Side-chain chemistry at a minibinder interface with a chymotrypsin-like protein

The site considered here, on the chymotrypsin BII-like protein of Pyralidae, posed a problem of mixed chemistry. Its strands and loops set a tryptophan and several aliphatic side chains among arginines, glutamates and accessible backbone groups, so a binder had to cover nonpolar surface while accommodating nearby charges.

The target sequence was: YIISYNEIIVGKSTLAEAGQNPSLVHLRIAIGSTGLLQTCAGSLINSRWILTTASCLNNVRFIWIRYGALEVISPELVTESSTVRINPNYNAQTGENNLALISINRNVESSDNIAPVSLADADGDLPEAANFCAYGQEGEAPGERLSCINVDLSVGEDGSIVADSEDGEASRFDIGAPLIVDGVQYGILVSSEGDGAGSEYLFIVFYNLFKTYSIFKSLYI

The starting minibinder, of 85 residues, was: MKKFKGEVFALMAASVNAHYAETKNAEYAVRVLRDQAIDLALYFKYTSDADEEDIESVKEVNEWFKNTSQEEKIKYVKELYEEAQ

Here is the predicted structure of the unmutated complex.
Amino acid sequence: YIISYNEIIVGKSTLAEAGQNPSLVHLRIAIGSTGLLQTCAGSLINSRWILTTASCLNNVRFIWIRYGALEVISPELVTESSTVRINPNYNAQTGENNLALISINRNVESSDNIAPVSLADADGDLPEAANFCAYGQEGEAPGERLSCINVDLSVGEDGSIVADSEDGEASRFDIGAPLIVDGVQYGILVSSEGDGAGSEYLFIVFYNLFKTYSIFKSLYI
Amino acid sequence: MKKFKGEVFALMAASVNAHYAETKNAEYAVRVLRDQAIDLALYFKYTSDADEEDIESVKEVNEWFKNTSQEEKIKYVKELYEEAQ
């Protein structure tokens, strides 16, 4: 075994297959008055709502939502929204309650490549591992192709989910990406760090959503 | 330099210029223009009352991208930025 490429060991990810991640969406977010666009991810949780982080939607003007996209250039559907619901208890300084919803403002029909995800119950056991998929980055720019890595999961001291992988590269453009195992979402990516040898991913768990359940219940109706 | 019309292109150009000013990465600025043109073309398929000039302009940007070398695209975003100064 001659690995002349650290890319095989360090950047060992697999390209996503069609329909593998039907709830994953790409978010291109216009922020502020400067014309800058932020890249985040999210999940389709029903035909009318996207779940993501509040930090992705800070100072948002409007959002382009890409659905069913193995490649950023080739989405099955694109919709636009400026209707957001930030968790009213979100604290940008501490990161508490870093959750938000985007209203699609129309009914998005399911397909082989577009379908909502179920959210985990607060009492469910955390799986020990996951296949985490995101668009990543290419240099300093957002990535263009959906790819996946295997991560090992553990619970941090603050109750967050920590995922570790030596195969992935941390990307700030993946914030909001869902942690999904067997069609169930357990977390939302809120930070990632890399040091060239591996990446650590931090997810918030959904039982914090139940602390603000009345807000989500009113938005679902 | 190639000129595109409409309010939507002006917004696309402002976004391209903001990213180029921030990063000085012309390849990334080219991708910003490309992605916006693709998004808007797909969005216009589902919007019945979009401005005809904007629809046509977005089509022209997408056609230009198909028929233009990467070197020319890079030159274009740099010129777009210089003209805005």

All structures were computer models, and effects on binding were predicted from them rather than measured. Each variant was made by mutating the best design so far and was ranked against it.

The first variant carried p.Leu40Tyr in the binder's second helix, where leucine lay against target Trp64. It ranked better and was carried forward. Tyrosine kept that contact, and binder Tyr46 reached target Arg106. An aromatic ring may have suited the flat indole better than a branched chain.

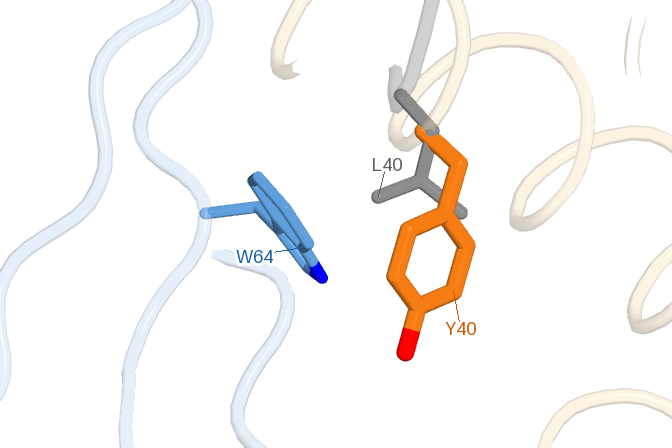
The p.Leu40Tyr mutation beside target Trp64, with the old side chain gray, the new one orange and the target blue. Here and below, any dashes link polar atoms that lie close in one sampled model; the description keeps to bonds found in a majority of the models.

In the first helix, p.Ser15Asn replaced a serine hydrogen-bonded to the backbone of target Gly35. This variant ranked far worse. It could not be placed reliably on the target, perhaps because the amide needed more room than the small hydroxyl.

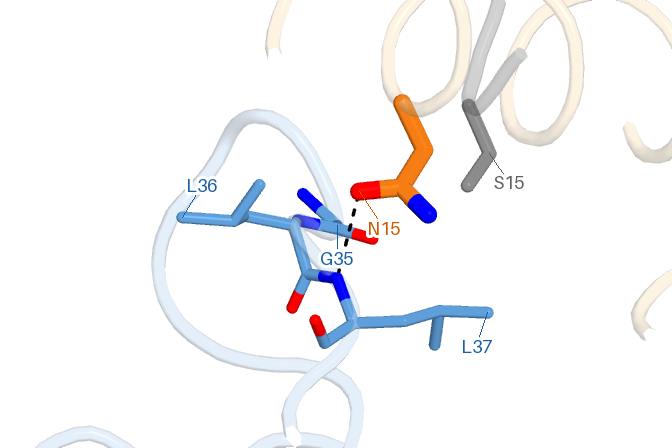
The p.Ser15Asn mutation with target Gly35, Leu36 and Leu37.

The mutation p.Gln36Met altered a second-helix residue resting against target Leu37. The result ranked worse. Methionine still touched Leu37, while binder Ala18 lost contact with target Leu36, a change that did not clearly explain the decline.

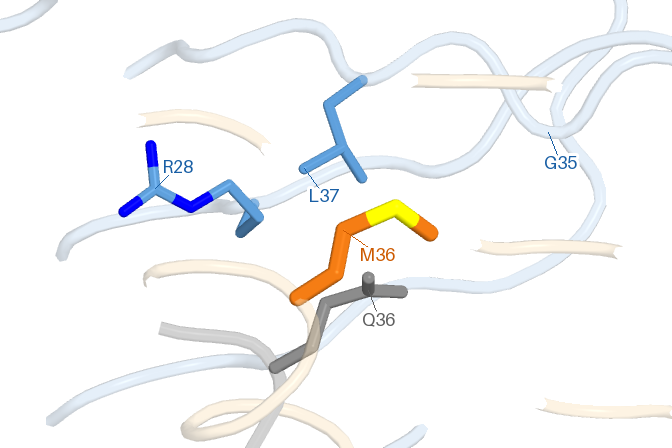
The p.Gln36Met mutation with target Arg28, Gly35 and Leu37.

Binder Arg34, in the second helix, touched target Ile73 and formed a salt bridge with Glu144. With p.Arg34Lys, the design ranked far worse and had no dependable modelled position. Since the charge was preserved, arginine's reach or its broad guanidinium group probably mattered.

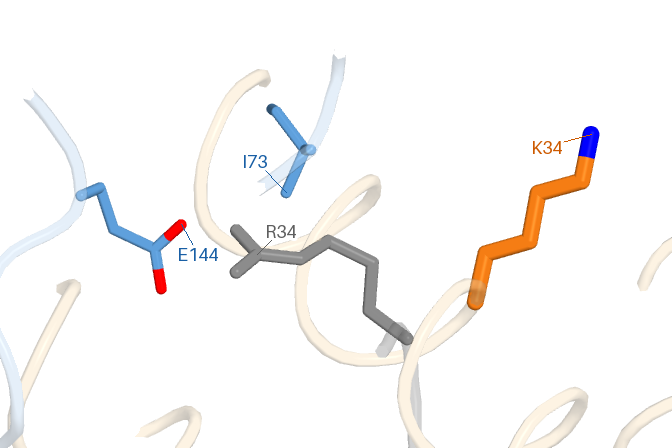
The p.Arg34Lys mutation with target Ile73 and Glu144.

Further along that helix, p.Leu42Met replaced a leucine lying against target Pro75 and Val78. The variant ranked far better and became the best design so far. Methionine contacted target Leu77 and Val78, binder Asp35 gained a salt bridge to target Arg66, and binder Gln36 gained a hydrogen bond to target Trp64. The flexible, unbranched chain may have let the helix settle more favorably.

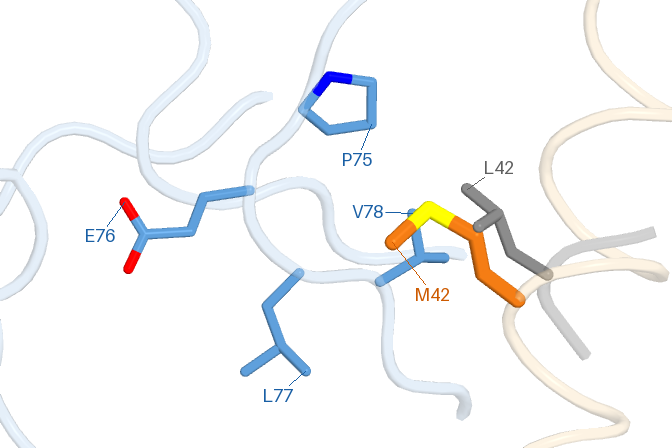
The p.Leu42Met mutation with target Pro75 through Val78.

Next, p.Asp35Leu changed a second-helix aspartate that touched target Arg28 and engaged Arg66 through the salt bridge and a backbone hydrogen bond. It ranked far worse. No reliable arrangement emerged, plausibly because leucine offered the arginines no polar partner.

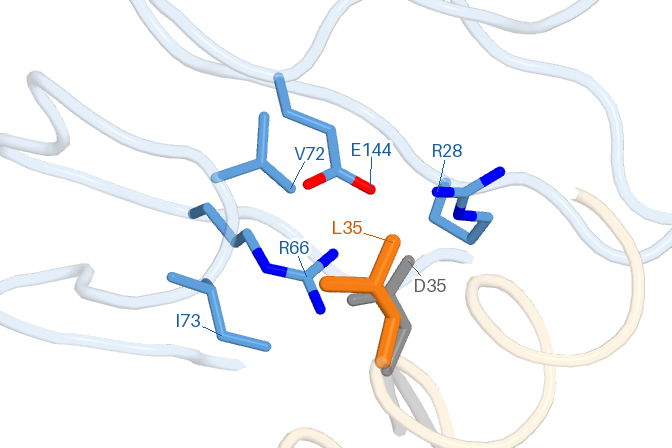
The p.Asp35Leu mutation among target residues including Arg28, Arg66 and Val72.

One variant combined p.Ala14Lys in the first helix with p.Tyr43Trp in the second. The alanine had grazed target Thr34, and the tyrosine had rested on target Trp64 and Glu80. The pair ranked about the same and was not kept. Lys14 touched Thr34 and hydrogen-bonded to the backbone of target Ser33, while Trp43 retained tyrosine's partners. Their effects may have been small or may have cancelled.

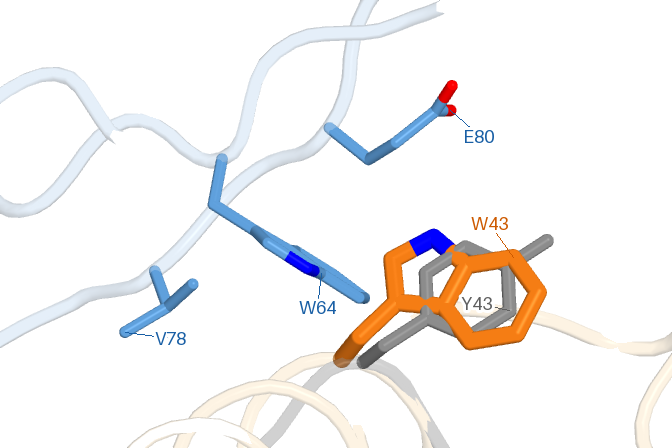
The p.Tyr43Trp mutation with target Trp64, Val78 and Glu80.

Another paired p.Leu11Glu, at a first-helix position without steady target contact, with p.Tyr43Lys, again beside target Trp64 and Glu80. This combination ranked better, and both mutations were retained. Glu11 formed a salt bridge with target Arg61, and Lys43 formed one with Glu80 while still lying along Trp64, although binder Asp35 loosened its contacts. Charge complementarity was the likely benefit, but neither mutation was tested alone.

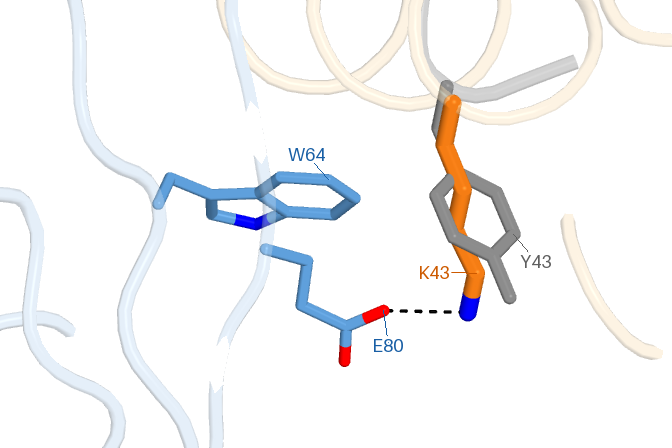
The p.Tyr43Lys mutation with target Trp64 and Glu80.

The first-helix mutations p.Ser15Thr and p.Ala18Lys changed the serine bonded to target Gly35 and an alanine nestled against Gly35 and Leu36. Together they ranked far worse. Thr15 touched target Leu37 but lacked the hydrogen bond, and Lys18 retained only Gly35. Either larger side chain could have crowded this loop.

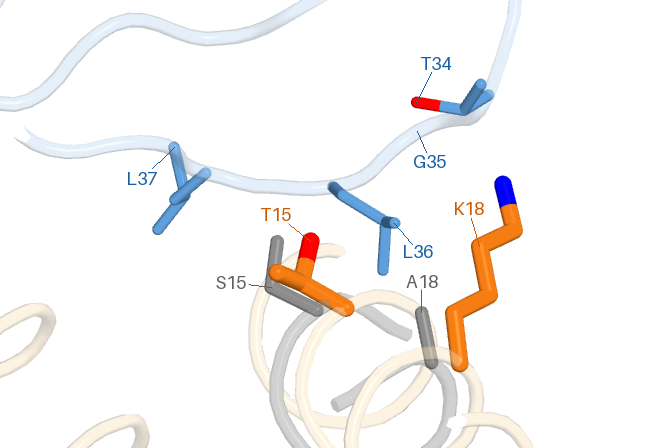
The p.Ala18Lys and p.Ser15Thr mutations with target Thr34 through Leu37.

Spanning both helices, p.Glu22Asp accompanied p.Arg31Gly. The glutamate had touched target Leu36, while the arginine had paired with target Glu144 and hydrogen-bonded to the Pro142 backbone. The design ranked far worse. Asp22 scarcely reached Leu36, Gly31 made no lasting contact, and binder Asp39 lost its salt bridge to target Arg28. Shorter reach and glycine's poor helix propensity may both have contributed.

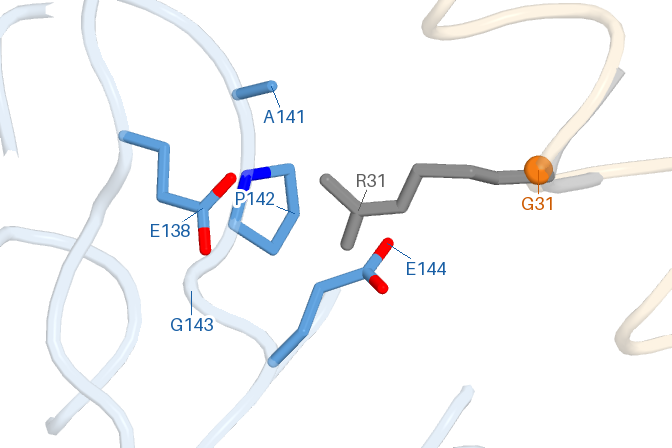
The p.Arg31Gly mutation beside the target loop containing Pro142 and Glu144.

Binder Gln36, by now touching target Leu37 and hydrogen-bonded to Trp64, was changed by p.Gln36Val. This ranked far worse. Valine only brushed target Arg28, Leu37 and Trp64. Taken with the methionine result, this suggested a need for both length and a polar tip.

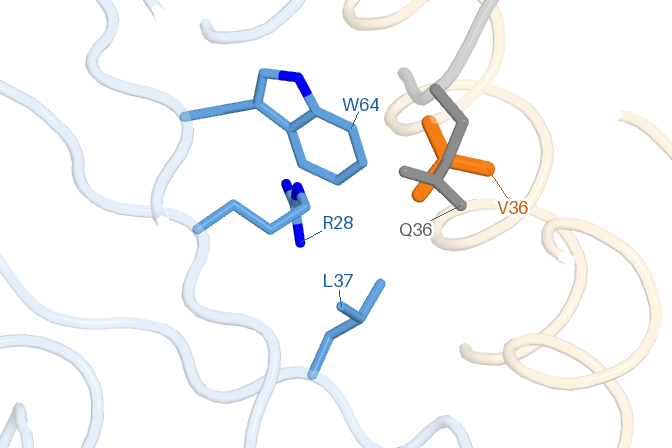
The p.Gln36Val mutation with target Arg28, Leu37 and Trp64.

In the second helix, p.Tyr28Lys and p.Tyr40Leu replaced one ring lying on target Ala141 and Pro142 and another on target Trp64. The variant ranked far worse, and its placement was uncertain. Leucine had already ranked below tyrosine at position 40, so the share due to Lys28 was unresolved.

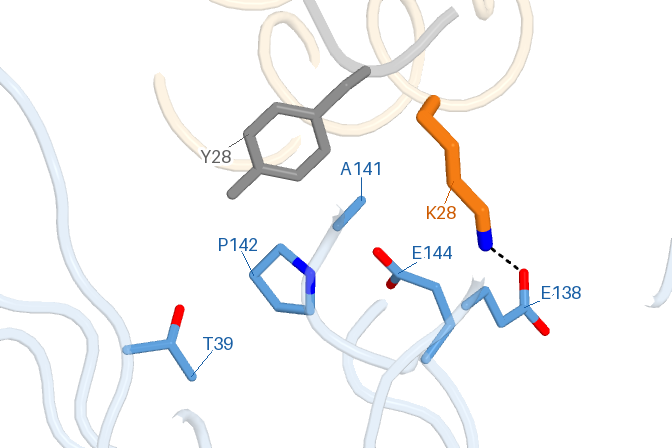
The p.Tyr28Lys mutation near target residues including Ala141 and Pro142.

The mutations p.Asp35Ala and p.Asp39Ile were made together in the same helix. Asp35 now only skimmed target Arg28, Arg66 and Val72, whereas Asp39 formed salt bridges with both arginines and touched target Trp64 and Val78. The pair ranked far worse and yielded no trustworthy complex. Removing negative charge beside the arginines was the probable cause, though the two effects could not be separated.

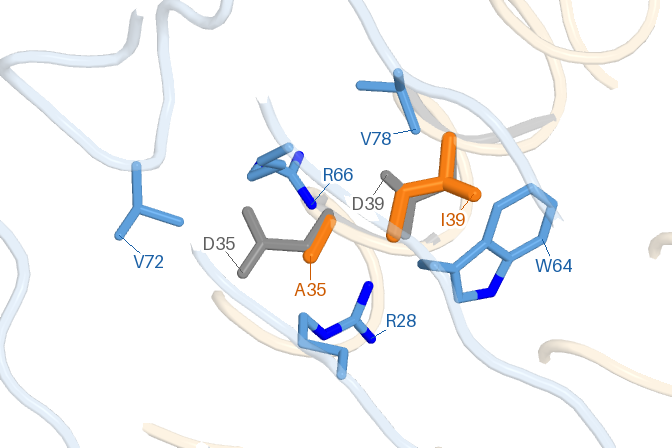
The p.Asp39Ile and p.Asp35Ala mutations, laid onto the earlier design's pose, near target Arg28, Trp64 and Arg66.

Also in the second helix, p.Tyr28Ala was combined with p.Tyr46Glu. Tyr28 had covered target Ala141 and Pro142, while Tyr46 had touched target Thr79 and Arg106 and hydrogen-bonded to the Glu80 backbone. This design ranked far worse. Ala28 had no steady partner, while Glu46 touched target Leu77 and formed a salt bridge with Arg106. The new ion pair apparently could not offset the loss of both rings.

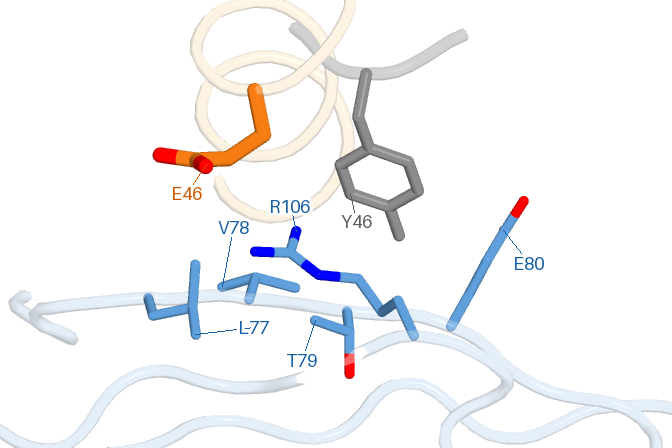
The p.Tyr46Glu mutation with target Leu77 through Glu80 and Arg106.

The single mutation p.Ala18Leu enlarged the first-helix residue facing target Gly35 and Leu36. It ranked far worse. Leucine met target Thr34 and Leu36, but binder Ser15 and Gln36 lost their hydrogen bonds to the target. As may have happened with lysine, added bulk probably displaced the helix.

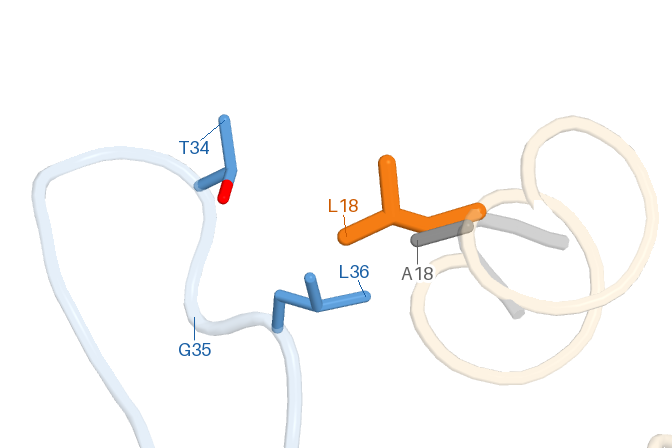
The p.Ala18Leu mutation with target Thr34, Gly35 and Leu36.

The best design overall carried p.Leu11Glu, p.Leu40Tyr, p.Leu42Met and p.Tyr43Lys. It ranked far better than the start, and its interface was predicted with confidence.

Its sequence was: MKKFKGEVFAEMAASVNAHYAETKNAEYAVRVLRDQAIDYAMKFKYTSDADEEDIESVKEVNEWFKNTSQEEKIKYVKELYEEAQ

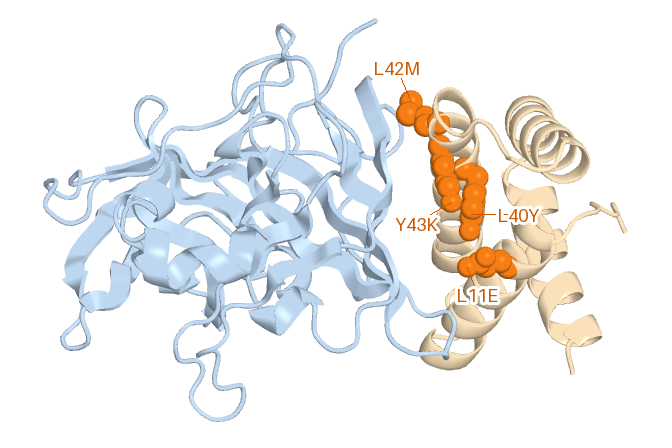
The final complex, with the target pale blue, the binder pale orange and side chains differing from the start as orange spheres.

On the binder's first helix, the predictions favored small residues, Ser15 and Ala18, against the target loop around Gly35. On the second, they favored aromatic Tyr40 and polar Gln36 beside target Trp64, flexible Met42 over target Pro75, Leu77 and Val78, arginine at position 34 facing target Glu144, and Asp35 near the target arginines. Evidence from paired mutations, less certain for each residue, supported binder rings at positions 28 and 46 and complementary charges: Glu11 for target Arg61, Arg31 for target Glu144, Asp39 for target Arg28 and Arg66, and Lys43 for target Glu80. The predictions disfavored adding bulk beside the Gly35 loop, replacing the central aspartates with nonpolar residues, and shortening side chains that reached polar partners.